Q: The target is a PIN domain-containing protein from Micrococcales, and the starting design is an 84-residue minibinder.

Target: MALVYFDSAAILSLIVESPRTRLARRLWHGADLIATAHVARVQVPAALAQARRAGLIGEAGLDSSLATWRGVLDASYVLEAGPDLSDRAAGLVLEHDLRSDDAWHLAAAEKLLSGGGIGALWDERLSRAVAELGLRNVH

Starting design: MSKKEVLREYTYRLINEEDDDDMTFDGFTEEQKKILLEVYKNALESLVEFVNSEDGKKGEKNERVRRGFIRLYKRYEKAIKLLQ

In silico complex, binder last:
């Protein structure tokens, strides 16, 4: 299919059943390469831990979800933070009124999708900026 | 059809096609195929630049990621050949 960029919301749709799980699985299985940003390393476990604290999943559910996350992580390209990515993310915070975590995803997606590829950027806070940058995003 | 609309239609086909070995551009006009050819040429150039960058080299330490770069390269090369 293509390079497919997943934000943490899209990754969570692979791990925890949601209305978009079918699309997330289609993209995951069809992609030549799955990519995400370094912030997902914390964002995904943080969301799973919050779901456990909220009673949405049990302890066994957390354990199985973390195992699935490990498999996703091991199979994915993770763009690490560097000076150029940091500078771009800072610019995006100012240009689009983003949270820092959202700006990292947007900067990484901009870099990795610049030649081609498909975005699965499903965090609602990103929707406006994704459209303004003209990223090829599916939802 | 504008470049944006051509890319949207092709993206829809990519997501809904199950067999990657059956790559085809049937159903696009010659003008639309020229748009897609330029897209794939730019994608191939960007991929080669990225793979040779420090970020790309770090990713190649993961064998599954390295194989992903190879799959992308082969896909882009095949698309360019079919669109020429």
């Amino acid at each position: 299919m293509a390079l497919v960029y997943f934000d943490s919301a899209a990754i969570l749709s692979l791990i925890v059943e949601s209305p978009r799980t079918r699309l997330a699985r289609r993209l995951w299985h069809g992609a030549d390469l799955i990519a995400t940003a370094h912030v997902a390393r914390v964002q995904v476990p943080a969301a799973l831990a919050q779901a456990r604290r909220a009673g949405l999943i049990g302890e066994a559910g957390l354990d199985s979800s973390l195992a699935t996350w490990r498999g996703v992580l091991d199979a994915s390209y993770v763009l690490e933070a560097g000076p150029d990515l940091s500078d771009r993310a800072a610019g995006l915070v100012l240009e689009h009124d983003l949270r820092s975590d959202d700006a990292w995803h947007l900067a990484a997606a901009e870099k990795l999708l610049s030649g081609g590829g498909i975005g699965a950027l499903w965090d609602e806070r990103l929707s406006r900026a994704v459209a303004e940058l003209g990223l090829r995003n599916v939802h | 059809m504008s470049k944006k609309e051509v890319l949207r239609e092709y993206t829809y086909r990519l997501i809904n096609e199950e067999d990657d070995d059956d790559m085809t551009f049937d159903g696009f006009t010659e003008e639309q195929k020229k748009i897609l050819l330029e897209v794939y040429k730019n994608a191939l150039e960007s991929l080669v630049e990225f793979v040779n960058s420090e970020d790309g080299k770090k990713g190649e330490k993961n064998e599954r990621v390295r194989r992903g770069f190879i799959r992308l390269y082969k896909r882009y090369e095949k698309a360019i050949k079919l669109l020429q």

How does the binder sit?

A: Every structure and outcome here is a computed prediction, not a measurement. In binder helix 1, T11 meets target I118 and R136, and I15 meets target R26, L27 and V138. Binder F50, D55, V65 and F69, from helices 2 to 4, gather around target Y77. Farther along helix 4, R71, L72 and R75 cover target D32 and the target's N-terminus. This design is our first template, the running best on which replacements are made.

Q: What happens with D20P in a loop and V39L in helix 2?

A: The pair is predicted to stabilize the complex and becomes the template. Proline gives up a hydrogen bond to the backbone of target M1, but binder E17 forms one instead. Binder L14 also settles against target I118, and the backbone of binder N16 bonds to target R26. L39 only grazes the target, so the benefit may come from proline stiffening the loop and repositioning nearby residues.

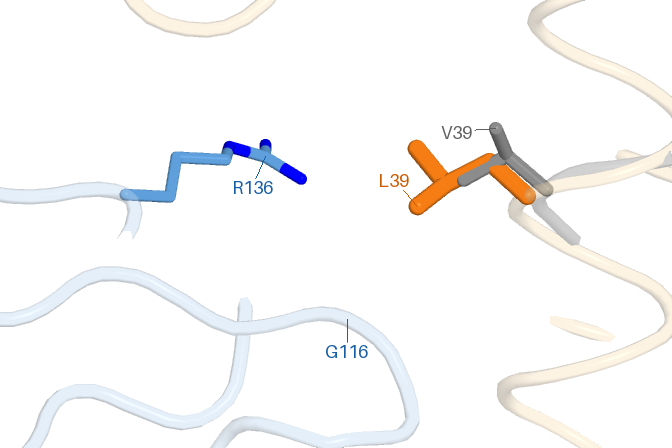
V39L near target G116 and R136, with the old side chain gray, the new one orange and target residues blue. Here and below, any dashes link polar atoms that lie close in one sampled model; the discussion ignores those that don't recur across predictions.

Q: And N16S in helix 1, N62S in a loop and R75Q in helix 4?

A: This mutant is expected to be a weaker binder, so the template stays. Glutamine still touches target D32 but loses arginine's salt bridge to it and the hydrogen bond to target M1. S16 loses the bond to target R26, while S62 preserves the one to target D74. The missing positive charge is a plausible cause.

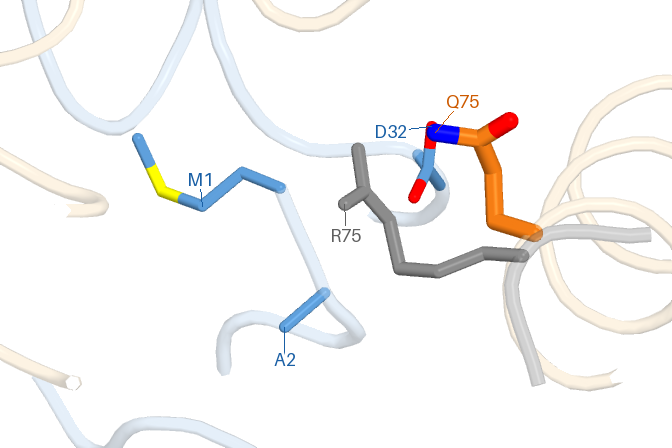
R75Q beside target M1, A2 and D32.

Q: What about T11F, D55E and V65I, in helices 1, 3 and 4?

A: They are predicted to be strongly deleterious and are dropped. In the template, T11 hydrogen-bonds to target R136, and D55 and V65 both engage target Y77. The mutant cannot be placed reliably, so its contacts are unknown. Phenylalanine lacks threonine's hydroxyl and may be too bulky, but any of these replacements could contribute.

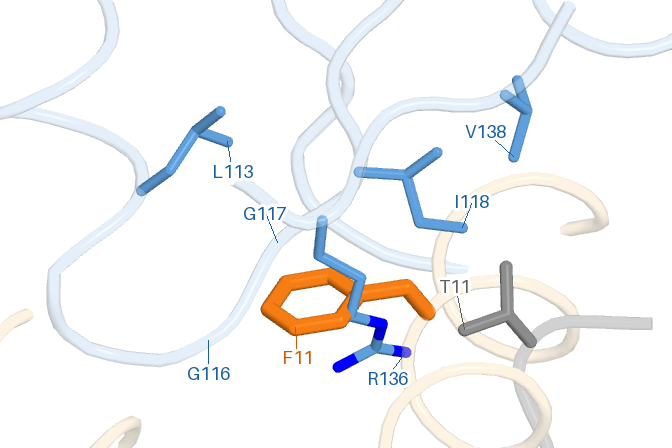
T11F laid onto the template's pose, near target I118, R136 and V138.

Q: How does S46A in helix 2 fare with R75K and Y76F in helix 4?

A: Much weaker binding is expected, and the template is unchanged. No dependable arrangement of the complex emerges. S46 and Y76 only brush the target in the template, whereas R75 holds target M1 and D32. Lysine keeps the charge but may not reproduce arginine's reach and hydrogen bonding.

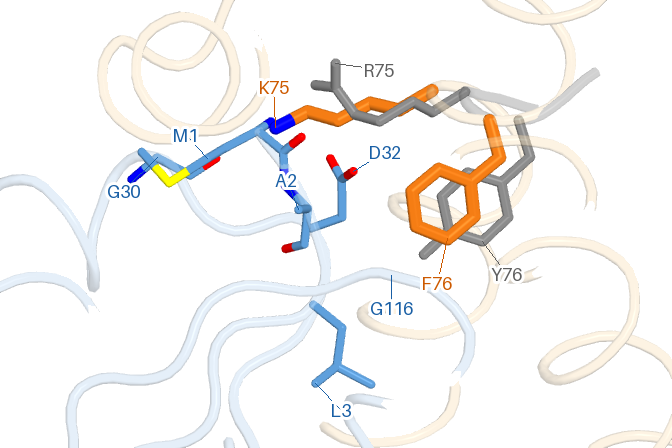
R75K and Y76F laid onto the template's pose, near target M1, L3 and D32.

Q: Suppose helix 1 takes Y10L and I15V.

A: That is predicted to be beneficial, and both carry forward. V15 keeps the backbone hydrogen bond to target R26 and the contact with target V138, and touches target L27, which I15 no longer does in the template. L10 skims target R136, where tyrosine makes no lasting contact. Binder N16 and A43 lose backbone hydrogen bonds, so the contacts explain the gain only partly.

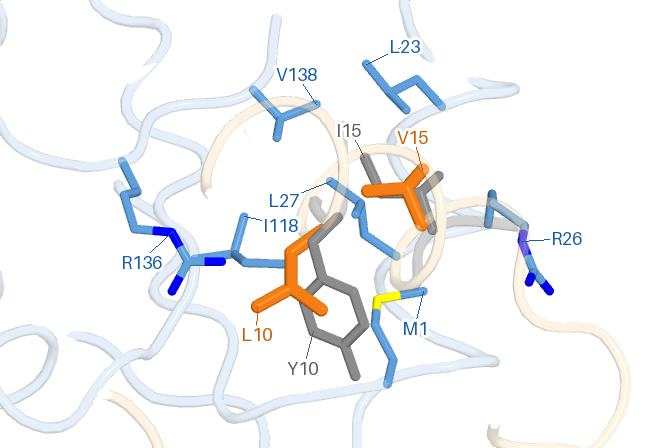
I15V and Y10L with target R26, L27, R136 and V138.

Q: What do R64H and L72F do in helix 4?

A: They are predicted to destabilize the complex greatly, and neither is kept. The binder shifts: position 64 leaves target A75 for target R88 and E110, and position 72 leaves target A2, L3, D32 and L33 for target S114 and G115. Helix 1 loses contacts too. Perhaps the aromatic ring does not fit where leucine sits.

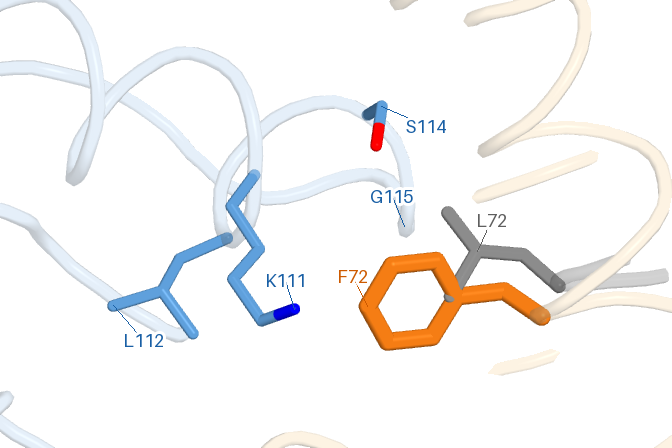
L72F with the template laid onto the mutant's pose, near target K111, L112, S114 and G115.

Q: And R75F with Y76D, in the same helix?

A: This should be a far weaker binder, according to the predictions, so it is set aside. Its position on the target is uncertain. Y76 has no stable contact to lose, but phenylalanine cannot replace the salt bridge from R75 to target D32, and a new aspartate nearby might repel that acid.

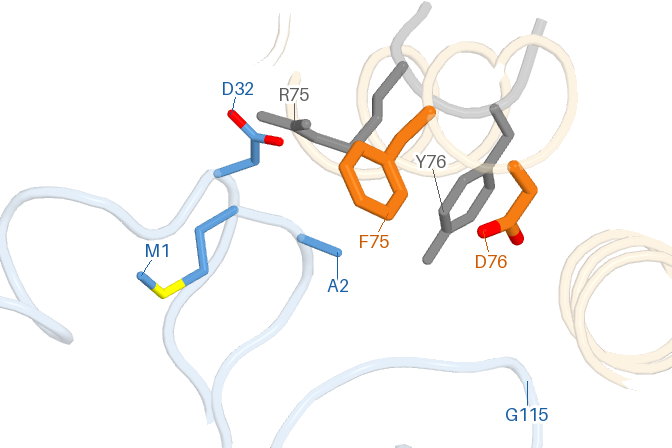
R75F and Y76D with target M1, A2, D32 and G115.

Q: What comes of L14E, L39Y and R64K, in helices 1, 2 and 4?

A: The mutant is expected to be a stronger binder and becomes the template. E14 retains leucine's contact with target I118, gives up target M1 and adds a salt bridge to target R136. Where L39 only grazes that arginine, Y39 hydrogen-bonds to it and to the backbone of target G117, while lying against target G116. K64 rests on target A75 as arginine does. The new polar network probably supplies the gain, though no replacement is isolated.

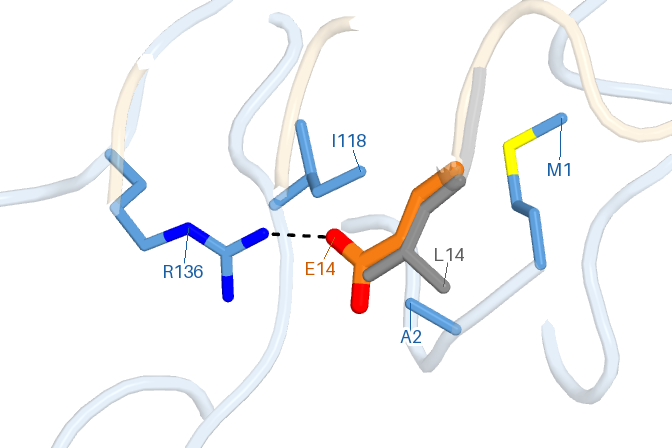
L14E among target M1, A2, I118 and R136.

Q: How about V15G in helix 1 and E17D in the following loop?

A: The prediction is deleterious, and the template stands. Glycine keeps the backbone bond to target R26 but has no side chain to lay against target L27 and V138. D17 loses the hydrogen bonds that E17 makes to target M1 and R26. Glycine may also loosen the helix.

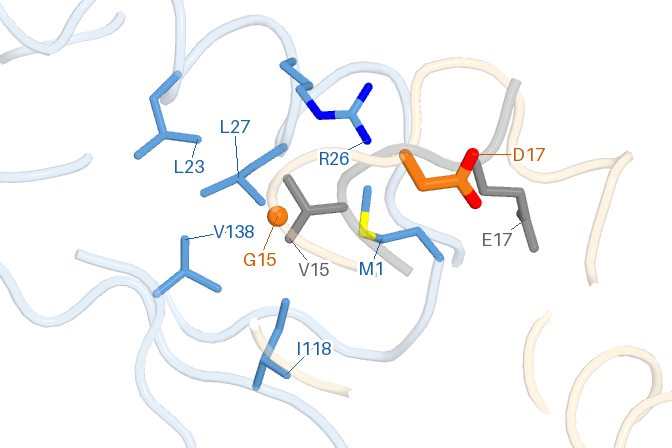
V15G and E17D near target M1, R26, L27 and V138.

Q: What if E14L is combined with the loop replacements E17F and N62D?

A: Together they are predicted to destabilize the complex and are not retained. L14 loses the salt bridge to target R136 and the contact with target I118. F17 finds no lasting partner, and D62 loses the hydrogen bond to the backbone of target D74, possibly because the acids repel. Each removes a polar link, so the cost may be shared.

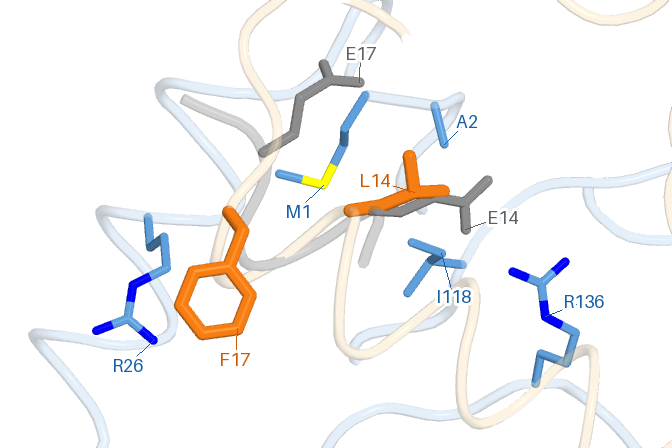
E14L and E17F with target M1, R26, I118 and R136.

Q: What is the effect of V15I with Y39F?

A: It is predicted to be neutral, leaving the template in place. F39 still lies on target G116 but lacks the hydroxyl for bonding to target G117 and R136. I15 keeps target R26 and V138 but loses target L27. Binder F50 and D55 gain contacts with target K111, which may compensate, or tyrosine's hydrogen bonds may contribute little.

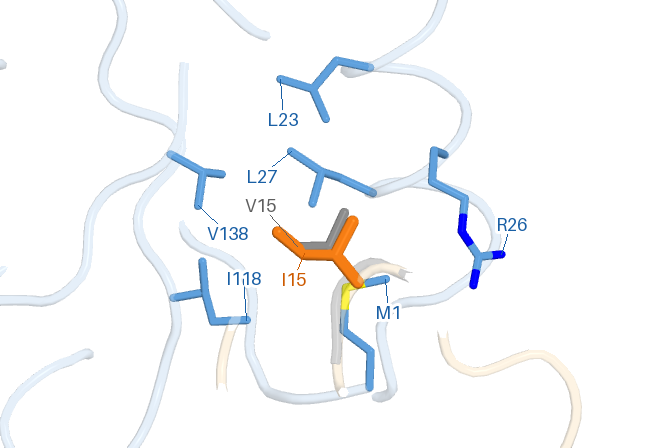
V15I beside target R26, L27 and V138.

Q: And T11W in helix 1 with A43H in helix 2?

A: A large destabilization is predicted, so both are discarded. W11 leans on target R136 without threonine's hydrogen bond or its contact with target I118. H43 sits more closely against target G115 and G116 than alanine does, but binder Y39 and E14 lose packing. The larger side chains may be pushing their neighbours off the surface.

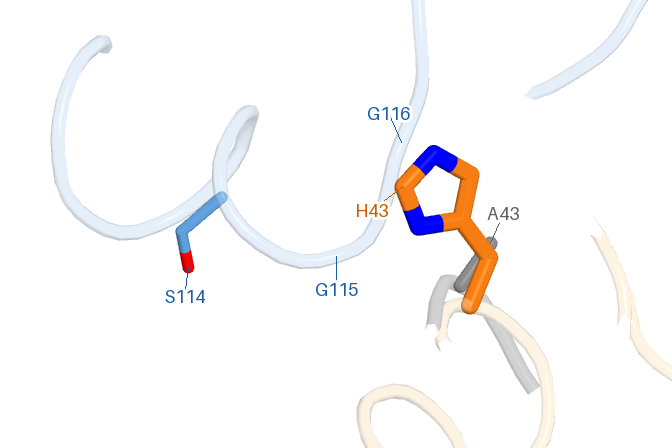
A43H next to target S114, G115 and G116.

Q: Where do E14D, A43E and helix 4's R71I lead?

A: To an expected weaker binder, which is not kept. D14 preserves the salt bridge to target R136 but trades target I118 for target M1. E43 touches target G116. I71 loses the hydrogen bond to the backbone of target D32, and binder R75 loses contacts as well. Glutamate's length or arginine's hydrogen bonding could be what matters.

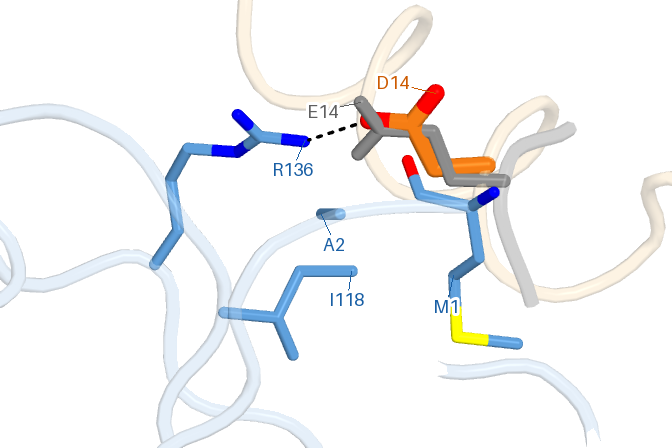
E14D with target M1, A2, I118 and R136.

Q: What about V15W together with F69D and L72I in helix 4?

A: These are predicted to be highly deleterious, and the template remains. There is no trustworthy bound structure to inspect. Aspartate puts a charge where F69 covers target L33 and Y77, tryptophan may crowd valine's site at target L27 and V138, and isoleucine changes the shape facing target L3. Their effects cannot be separated.

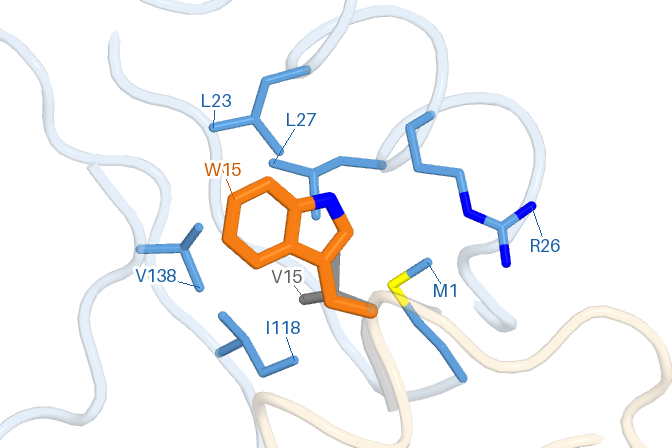
V15W laid onto the template's pose, near target L23, R26, L27 and V138.

Q: How do L10A in helix 1 and Y76F in helix 4 turn out?

A: The mutant is expected to bind much more weakly and is dropped. A10 loses a glancing contact with target R136, while position 76 moves from brushing target G116 to resting on target A2. Other contacts are gained, including a salt bridge from binder D55 to target K111. The contacts do not explain this result.

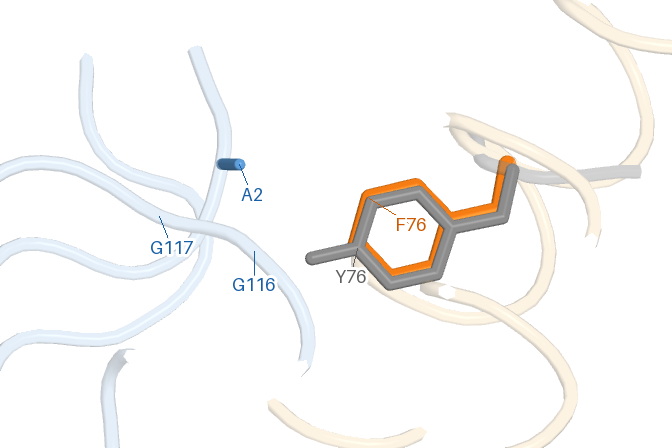
Y76F near target A2, G116 and G117.

Q: What follows from the charge replacements E14K, N16D and D55K?

A: They are predicted to destabilize the complex severely, and none is adopted. K14 loses target I118 and R136 and sits near the like charge of target R26. K55 loses the hold on target Y77 and L79. D16, where asparagine only skims target R26, engages target M1 and takes over the salt bridge to target R136, apparently without offsetting the charge reversals.

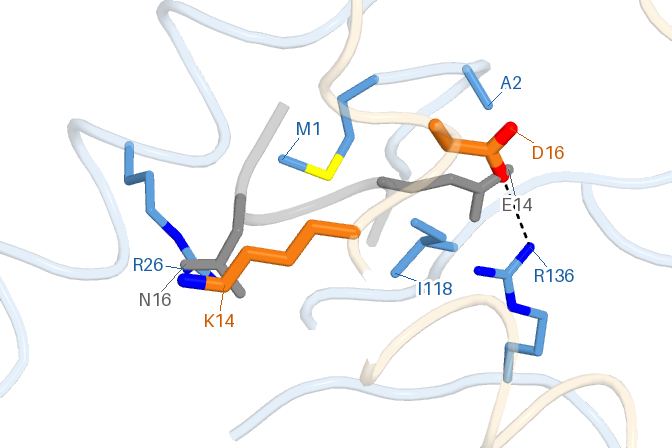
E14K and N16D with target M1, R26, I118 and R136.

Q: And V15E with R71K?

A: Weaker binding is predicted, so the template holds. E15 keeps target R26 and V138 but exchanges target L27 for target M1, bringing a charge to a largely nonpolar site. K71 touches target D32 without arginine's hydrogen bond to its backbone. Either change might account for the decline.

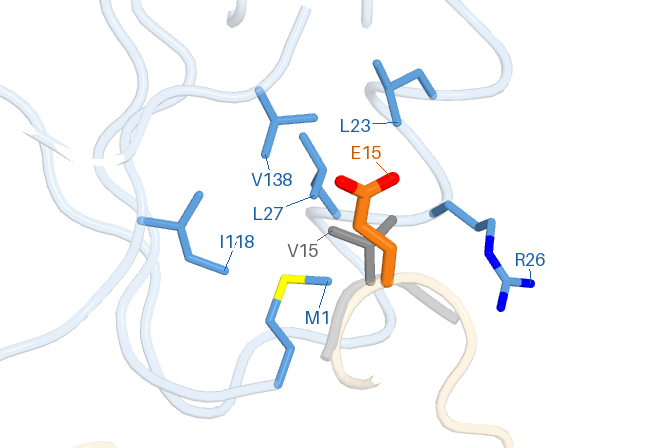
V15E among target M1, R26, L27 and V138.

Q: What does N16D do alongside Y76H?

A: The predicted effect is neutral, and the template is retained. D16 only brushes target R26, as asparagine does. H76 adds a hydrogen bond to the backbone of target G115, and packing around target R136 increases, but binder Y39 and R75 lose packing on target G116 and D32, respectively. The gains and losses seem to cancel.

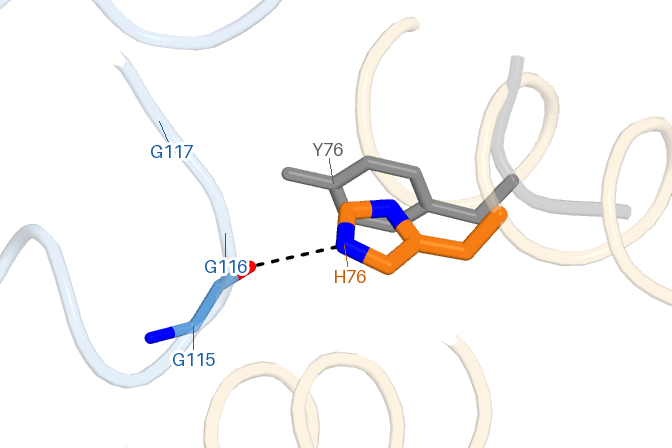
Y76H beside target G115, G116 and G117.

Q: How does V15I fare with L72F?

A: It is expected to be a far weaker binder and is not carried forward. I15 loses target L27. F72 keeps target A2 and L3 but loses target D32 and L33, while binder F69 comes off target Y77 and binder R75 loses its bond to target M1. Since V15I also appears in a neutral mutant and both L72F mutants fare badly, phenylalanine is the likelier cause.

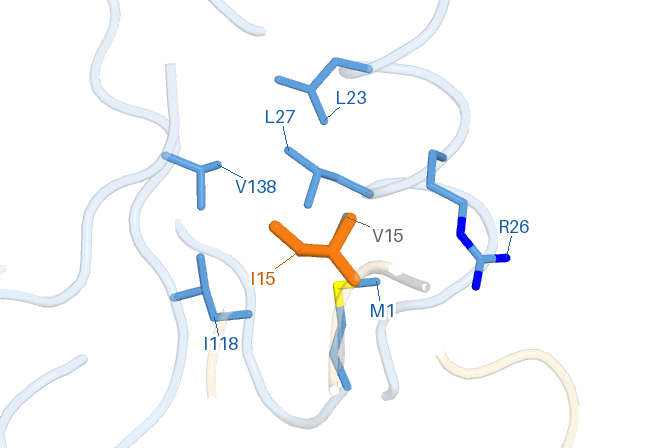
V15I with target L23, R26, L27 and V138.

Q: Which design is best overall?

A: The template carrying Y10L, L14E, I15V, D20P, V39Y and R64K relative to the start. It is expected to be a much stronger binder than the starting design, and its interface is predicted with confidence.

Final design: MSKKEVLRELTYREVNEEDPDDMTFDGFTEEQKKILLEYYKNALESLVEFVNSEDGKKGEKNEKVRRGFIRLYKRYEKAIKLLQ

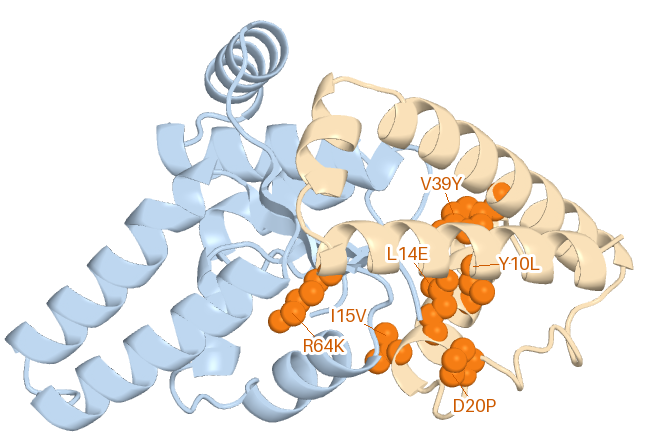
The whole final complex, with the target pale blue, the binder pale orange and side chains that differ from the start as orange spheres.

Q: So what does this target want from a binder?

A: The replacements come in groups, so each preference is an inference. Around target I118 and R136, the predictions favor a small hydrogen-bonding threonine at binder position 11 and glutamate at 14. They favor an aromatic ring at binder 39 against target G116, with the hydroxyl apparently optional, and valine or isoleucine at binder 15 beside target V138. In the following loop, they favor proline at 20 and E17 bonding to target M1 and R26.

Around target Y77, they favor keeping the binder's nonpolar F50, V65 and F69, along with D55. At target D32 and the N-terminus, they favor leucine at binder 72 flanked by arginines at 71 and 75.

On the binder, the predictions disfavor mutants with large rings at 11, 15 or 72, glycine or glutamate at 15, lysine at 14 and 55, an acid at 69, or either of those arginines replaced. Even lightly engaged positions such as 10 and 76 call for care, since changing them together carries a large predicted cost.